# Fitting a minibinder to a VRR-NUC domain-containing protein

How does a small helical protein cover a surface that is part oil and part salt? This site on a VRR-NUC domain-containing protein mixes nonpolar side chains with charges of both signs and exposed backbone. Burying the nonpolar parts is generally favorable, but each polar group taken out of water needs a new partner.

Target sequence: MTNQRPPFRNPARAKPVDREGQEQAALLEEIQLRYPDVYELICHVPNGGHRHKGVALKLKAQGVKAGIPDLVLTMARGGYFGLYIEFKATVDPAPVSSSQQACIRRLNDQGYLAVVCQGHFDAMACLRAYLALPKTEVAA

Starting binder, 76 residues: MKFSEEEIKRLAEKYLDENPELLDDDELFTRGEEELGREVVKYYGLEGSEENRGDLKIAANGAKGMVQEEAKRRRQ

The two are predicted to dock like this:
Amino acid sequence: MTNQRPPFRNPARAKPVDREGQEQAALLEEIQLRYPDVYELICHVPNGGHRHKGVALKLKAQGVKAGIPDLVLTMARGGYFGLYIEFKATVDPAPVSSSQQACIRRLNDQGYLAVVCQGHFDAMACLRAYLALPKTEVAA
Amino acid sequence: MKFSEEEIKRLAEKYLDENPELLDDDELFTRGEEELGREVVKYYGLEGSEENRGDLKIAANGAKGMVQEEAKRRRQ
Repeated sequence: MTNQRPPFRNPARAKPVDREGQEQAALLEEIQLRYPDVYELICHVPNGGHRHKGVALKLKAQGVKAGIPDLVLTMARGGYFGLYIEFKATVDPAPVSSSQQACIRRLNDQGYLAVVCQGHFDAMACLRAYLALPKTEVAA
Repeated sequence: MKFSEEEIKRLAEKYLDENPELLDDDELFTRGEEELGREVVKYYGLEGSEENRGDLKIAANGAKGMVQEEAKRRRQ
């Protein structure tokens, strides 16, 4: 018998209305299977959620930014320094907030590709197109 | 599918020529950027193609940047 622990993955799932988070997790699982090198570099940027006011103020003082996109990939392609994805659920997506729009605009101004993707397939299509862009040359 | 930066720039300039009121209102401008993104998709005739969806999103994002730069030029 192998030594077993309870799985961290709870079959009762995350919050009942967290379809966006469920779809994002599925995206990351597919990335892990198809593009393991991308998986090692793509990060979820925590940027909100329910927090006590004291914790939220502390995290803000430590640099957490409202409106920053959910996912960042630190691979340079096609003249972009990296890819940011604001991820939205397939059904009844939350609107892009004014702070999210401002963040996306600032990222694009700085040479990042920052886009909104609705659902797993939209995000995967965007990722594939980004990875197909020419690699950035590194000075010798 | 390779998208021409010169064609997308021309589409952005034409869009502002046809919609000069966008220069006077930031909310209208933001909506106009999204409409230009859809016009890029229509111009290339690739609506609904999963294979081209990612490339079209990148091109539409580029068009938004170009229309912003052109708007800055016209507001001076």

All structures and binding outcomes here are computed predictions, with no measurements behind them. Each mutant is made from the best design so far and compared with it.

## 1. What does K57W do in the binder's fourth helix?

Prediction: The mutant binds more weakly, so the starting design stays.

Binder Lys57 lies against target Val115, Cys117 and Cys126, hydrogen-bonds to the Val116 backbone and forms a salt bridge with Asp122. With tryptophan, the binder cannot be placed reliably. The broad, rigid ring may not fit where a flexible chain does.

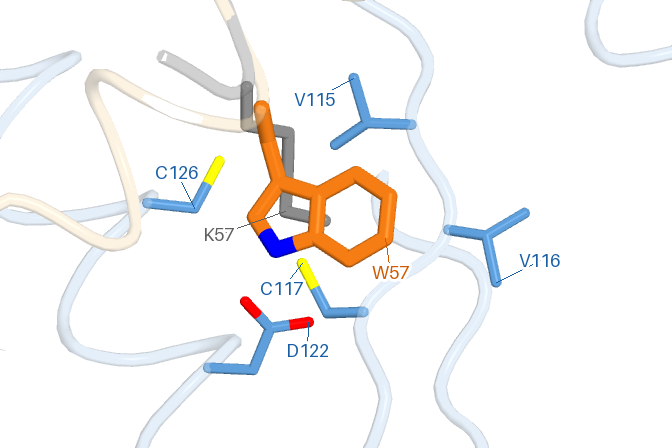
K57W laid onto the earlier pose, with the old side chain in gray, the new one in orange and target residues, including Val116 and Asp122, in blue. These views use one predicted model apiece and draw its polar contacts as dashes; a bond that most other predictions lack is treated as absent in the text.

## 2. How does N61D fare, one turn along the helix?

Prediction: It underperforms in silico and is dropped.

Binder Asn61 hydrogen-bonds to target Asn108 and rests against Leu113 and Val115. The mutant has no dependable modelled complex. Aspartate is similar in shape, but its side chain cannot donate a hydrogen bond, and its charge is probably costly beside nonpolar residues.

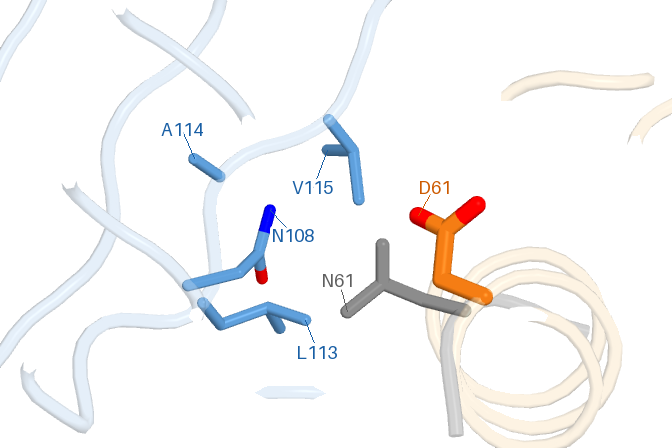
N61D laid onto the earlier pose, beside target Asn108, Leu113 and Val115.

## 3. What comes of exchanging isomers with I58L?

Prediction: Weaker binding is expected, and isoleucine stays.

Binder Ile58, also in helix 4, touches target Leu113 and Ala129. Leucine is about as hydrophobic but branches one carbon farther out, and with it the binder's placement becomes uncertain. Shape appears to matter here.

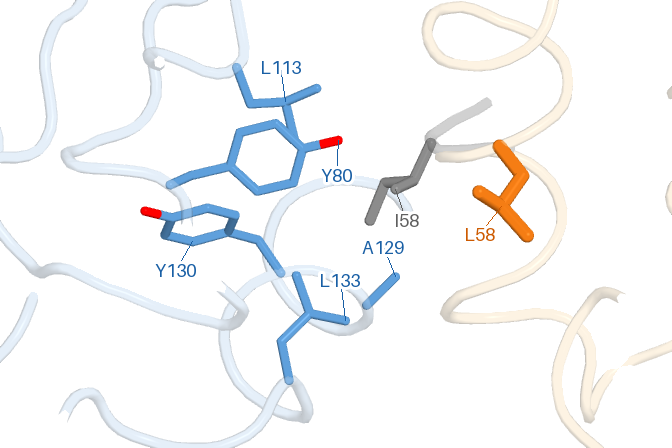
I58L laid onto the earlier pose, near target Leu113, Ala129 and Tyr130.

## 4. What happens when E33M and R53K come together?

Prediction: The pair underperforms in silico, and neither is kept.

Binder Glu33, in helix 3, forms a salt bridge with target Arg105, while binder Arg53, in helix 4, leans on target Asp122 and Ala125. Methionine removes the negative charge, and lysine stays positive but lacks arginine's flat tip. With no trustworthy structure for the mutant, either replacement could be responsible.

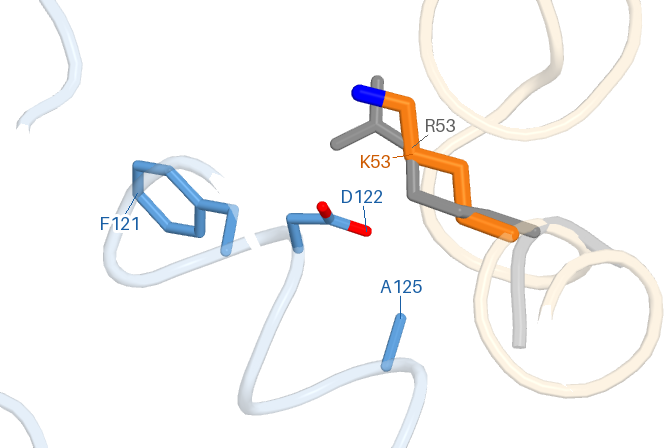
R53K with target Phe121, Asp122 and Ala125.

## 5. What does adding a side chain with G62M do?

Prediction: This mutant binds more tightly and becomes the best design so far.

Binder Gly62, in helix 4, has no consistent contact with the target. Methionine reaches target Tyr80, and binder Asn61 gains a hydrogen bond to the same tyrosine. A flexible nonpolar chain suits an aromatic neighbor, and replacing glycine may also steady the helix.

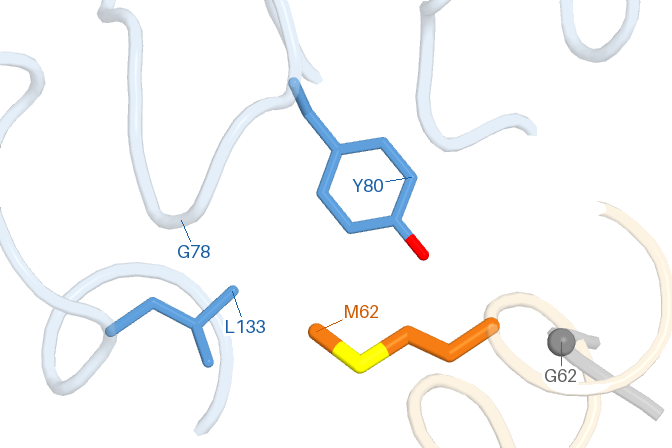
G62M with target Gly78, Tyr80 and Leu133.

## 6. How does Q68R compare, farther along helix 4?

Prediction: Binding is about the same, so glutamine remains.

Binder Gln68 only grazes target Arg105 and Asp109. Arginine forms a salt bridge with Asp109 but also lies against Arg105, bringing positive charges together. The attraction and repulsion plausibly cancel.

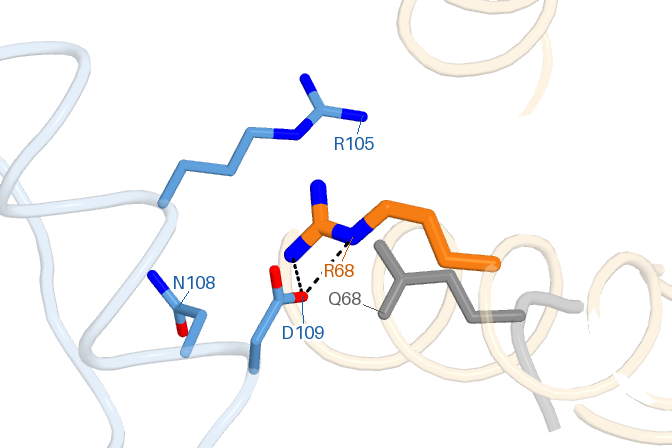
Q68R with target Arg105, Asn108 and Asp109.

## 7. What follows from reversing a charge with E69R?

Prediction: The mutant outperforms in silico, and E69R is carried forward.

Binder Glu69, in helix 4, has no regular partner on the target. Arginine hydrogen-bonds to target Tyr80 and the Asn108 backbone. Its reach and donor groups probably suit this polar spot, as may a positive charge near target Asp109.

Other contacts shift too. Binder Met1, Asn61 and Met62 gain contact with target Ala132, Val115 and Leu133, respectively. Binder Lys57 and Ile58 part from target Cys117 and Leu133, and binder Asn61 loses its hydrogen bond to target Tyr80.

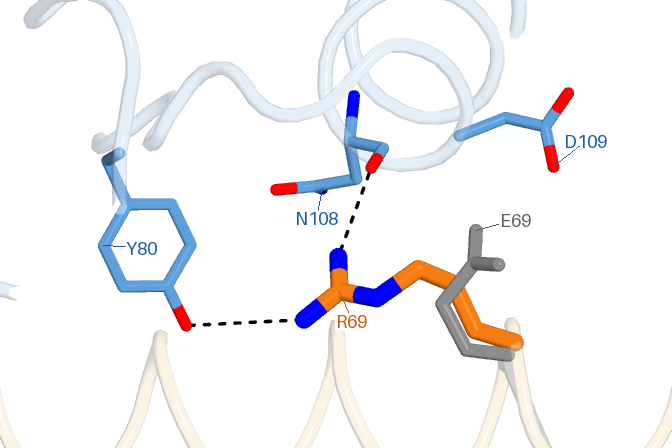
E69R with the old binder laid onto the new pose, beside target Tyr80, Asn108 and Asp109.

## 8. How do D55V and K72Y act together in helix 4?

Prediction: They weaken binding, and both are discarded.

Binder position 55 just brushes target Ala129 as either aspartate or valine. Binder Lys72 sits against target Asp109 in a salt bridge, whereas tyrosine finds no lasting contact. Binder Arg53 also loses its packing and salt bridge with target Asp122, and binder Lys57 leaves target Val115. Lost charge pairing is a likely cause, though the replacements are not tested separately.

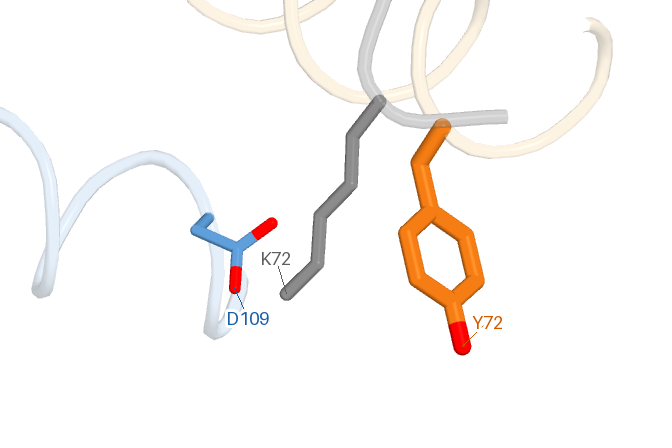
K72Y with target Asp109.

## 9. What about a nonpolar replacement, N61V?

Prediction: Valine underperforms in silico, so asparagine stays.

By now, binder Asn61's steady contact is with target Val115, and valine keeps it, so the contacts do not explain the result. Valine's branched shape may sit poorly in helix 4.

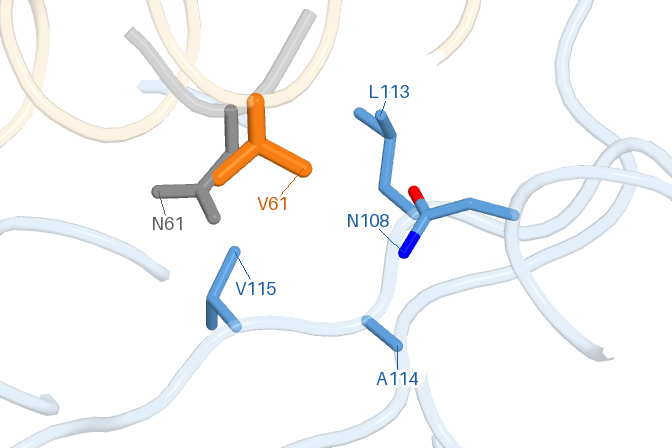
N61V with target Asn108, Leu113 and Val115.

## 10. What does E5I do in the binder's first helix?

Prediction: Binding tightens, making this the best design so far.

Binder Glu5 skims target Gly78 and Tyr80, while isoleucine settles against Gly78. An uncharged side chain may be easier to bury against this loop. Elsewhere, binder Gln68 gains a hydrogen bond to target Arg105, and binder Met1 loses touch with target Ala132.

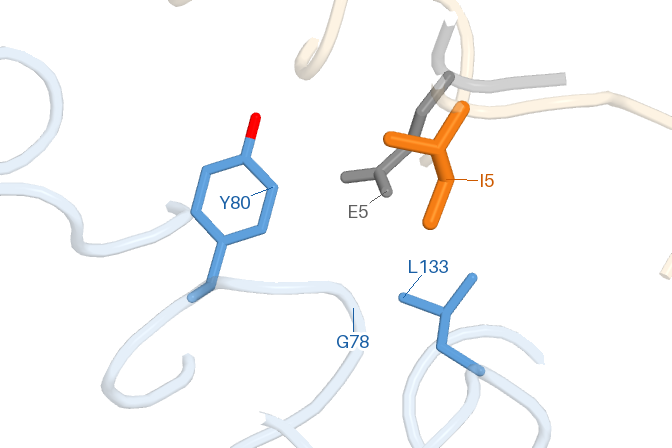
E5I with target Gly78, Tyr80 and Leu133.

## 11. What is the effect of combining K57G and R69Y?

Prediction: The mutant binds far more weakly and is set aside.

In helix 4, binder Lys57 engages target Val115, Cys126, Asp122 and the Val116 backbone, and binder Arg69 engages target Tyr80, Asp109 and the Asn108 backbone. The mutant yields no convincing complex. Glycine may leave a gap and loosen the helix, while tyrosine lacks arginine's charge and array of donors. Their shares of the loss cannot be separated.

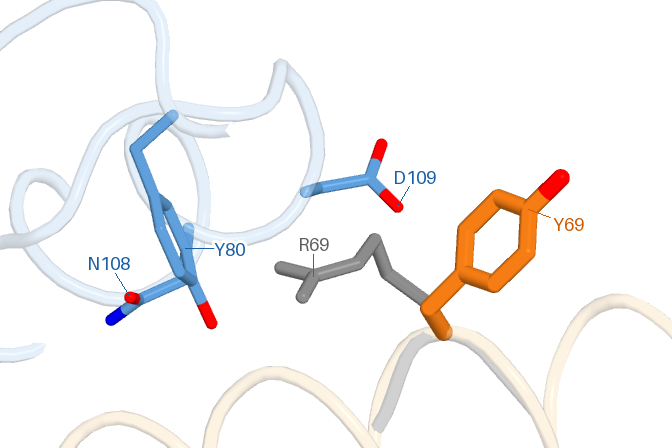
R69Y laid onto the earlier pose, beside target Tyr80, Asn108 and Asp109.

## 12. How does T30I fare in helix 3?

Prediction: It performs about equally in silico and is not adopted.

Binder Thr30 makes only glancing contact with target Arg105, and so does isoleucine. At the fringe of the interface, extra hydrophobic surface seems to have little to cover.

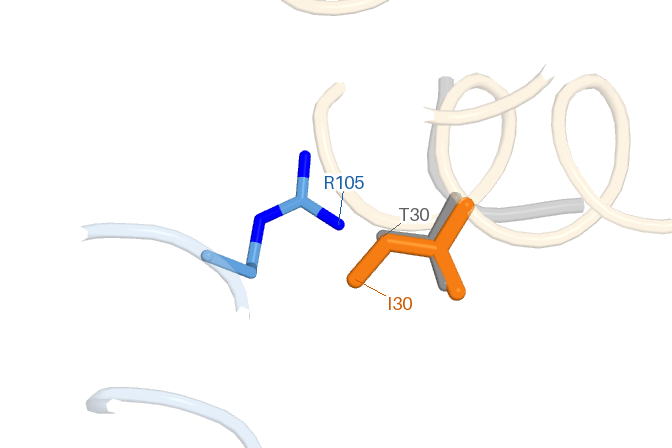
T30I with target Arg105.

## 13. What does an aromatic ring do in I5F?

Prediction: Binding is much weaker, and isoleucine is retained.

Binder Ile5 contacts target Gly78. Phenylalanine keeps that contact and adds target Leu133 and Pro134, so the contacts alone do not account for the drop. The larger ring may crowd the space between helix 1 and the target's loops. Touching more of the target need not mean fitting it better.

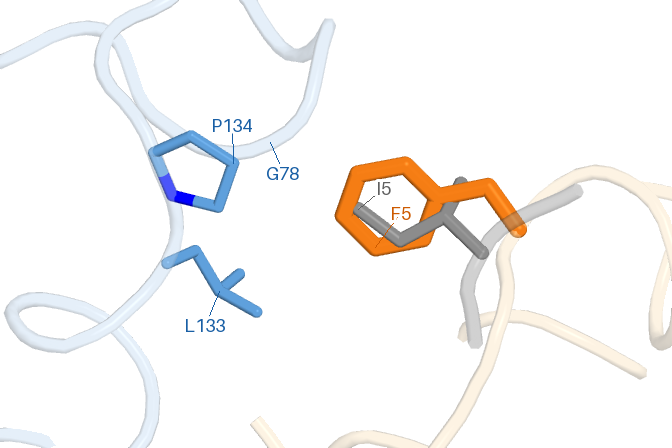
I5F with target Gly78, Leu133 and Pro134.

## 14. What does M1E do at the binder's N-terminus?

Prediction: Binding is essentially unchanged, and methionine stays.

From its loop, binder Met1 rests on target Leu133 and Pro134. Glutamate holds no steady contact, and binder Ile58 also loses contact with target Cys126, Ala129 and Tyr130. Why these losses cost so little is unclear, though a mobile chain end may contribute little to begin with.

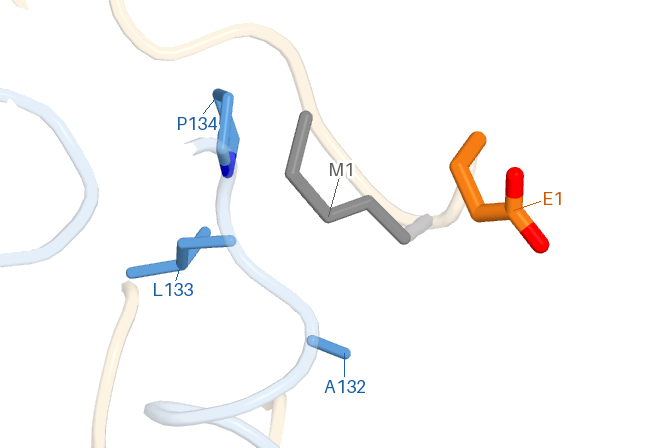
M1E with target Ala132, Leu133 and Pro134.

## 15. How do I5N and K57L compare as a pair?

Prediction: The mutant roughly matches the best design so far and does not replace it.

Binder Asn5 trades isoleucine's packing against target Gly78 for a hydrogen bond to its backbone. Binder Leu57 touches target Asp122 but gives up lysine's salt bridge, its hydrogen bond to the Val116 backbone and its contacts with Val115 and Cys126. Binder Ile58 leaves target Cys126, and binder Gln68 and Arg69 lose hydrogen bonds to target Arg105 and Tyr80, respectively.

The new hydrogen bond may offset these losses, or leucine may be a fair substitute for lysine's hydrocarbon stem. Either way, lysine is not indispensable in this combination.

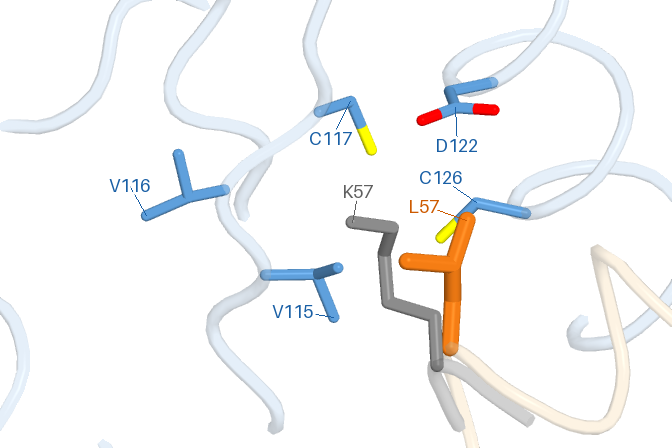
K57L with target Val115, Val116, Asp122 and Cys126.

## 16. What comes of trimming side chains with F29L and L56A?

Prediction: The pair outperforms in silico, and both are kept.

Binder Phe29, in helix 3, lightly brushes target Arg105, while leucine has no persistent contact. Binder position 56, in helix 4, has none before or after. Binder Arg53 loses contact with target Ala125, and binder Gln68 loses a hydrogen bond to target Arg105. None of this explains the gain. The smaller side chains may let the binder's helices settle differently, but neither can be credited alone.

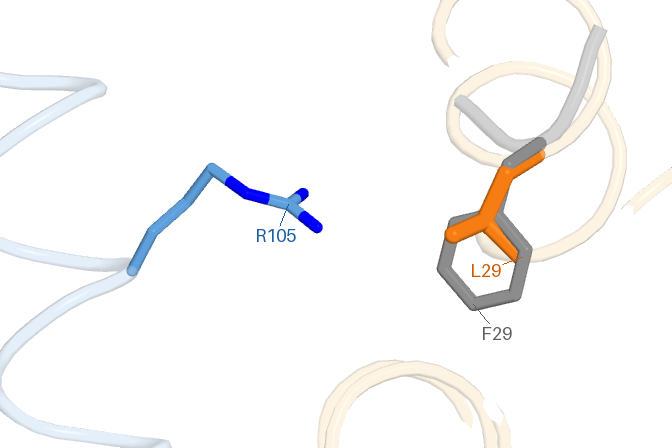
F29L with target Arg105.

## The resulting design

Mutant 16 is the best overall. It carries E5I, F29L, L56A, G62M and E69R, and is predicted to bind far more tightly than the start, with a confidently modelled interface.

Final sequence: MKFSIEEIKRLAEKYLDENPELLDDDELLTRGEEELGREVVKYYGLEGSEENRGDAKIAANMAKGMVQREAKRRRQ

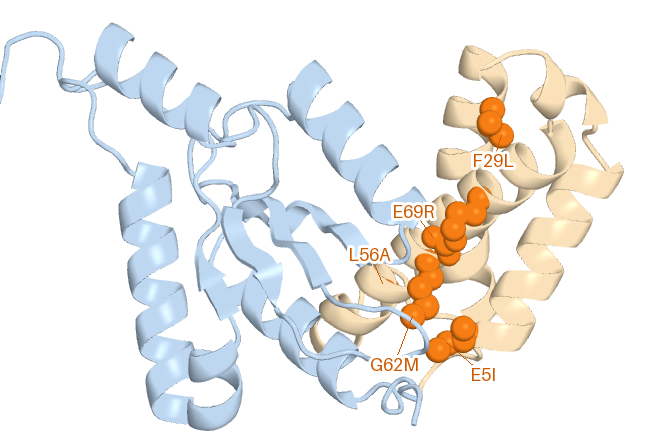
The whole final complex, with the target in pale blue, the binder in pale orange and side chains that differ from the start as orange spheres.

## What this target wants from a binder

The predictions favor an interface carried by binder helix 4, with a nonpolar middle: Ile58 against target Leu113 and Ala129, and Met62 against target Tyr80, Leu113 and Leu133. At binder position 61, beside target Val115, they prefer asparagine. Binder Lys57 pairs with target Asp122 and the Val116 backbone, although leucine is tolerated alongside I5N.

Farther along the helix, they favor long, positive side chains, with binder Arg69 reaching target Tyr80 and the Asn108 backbone, and binder Lys72 pairing with target Asp109. From helix 3, binder Glu33 offers target Arg105 an opposite charge. The evidence for Lys72 and Glu33 comes only from modelled contacts and double replacements. Near target Gly78, a medium-sized, uncharged residue at binder position 5 fares best.

The predictions disfavor large rings at binder positions 5 and 57, aspartate or valine at 61, leucine at 58, and the combination of Gly57 with Tyr69. Above all, they favor side chains whose size and charge match the patch of target they face.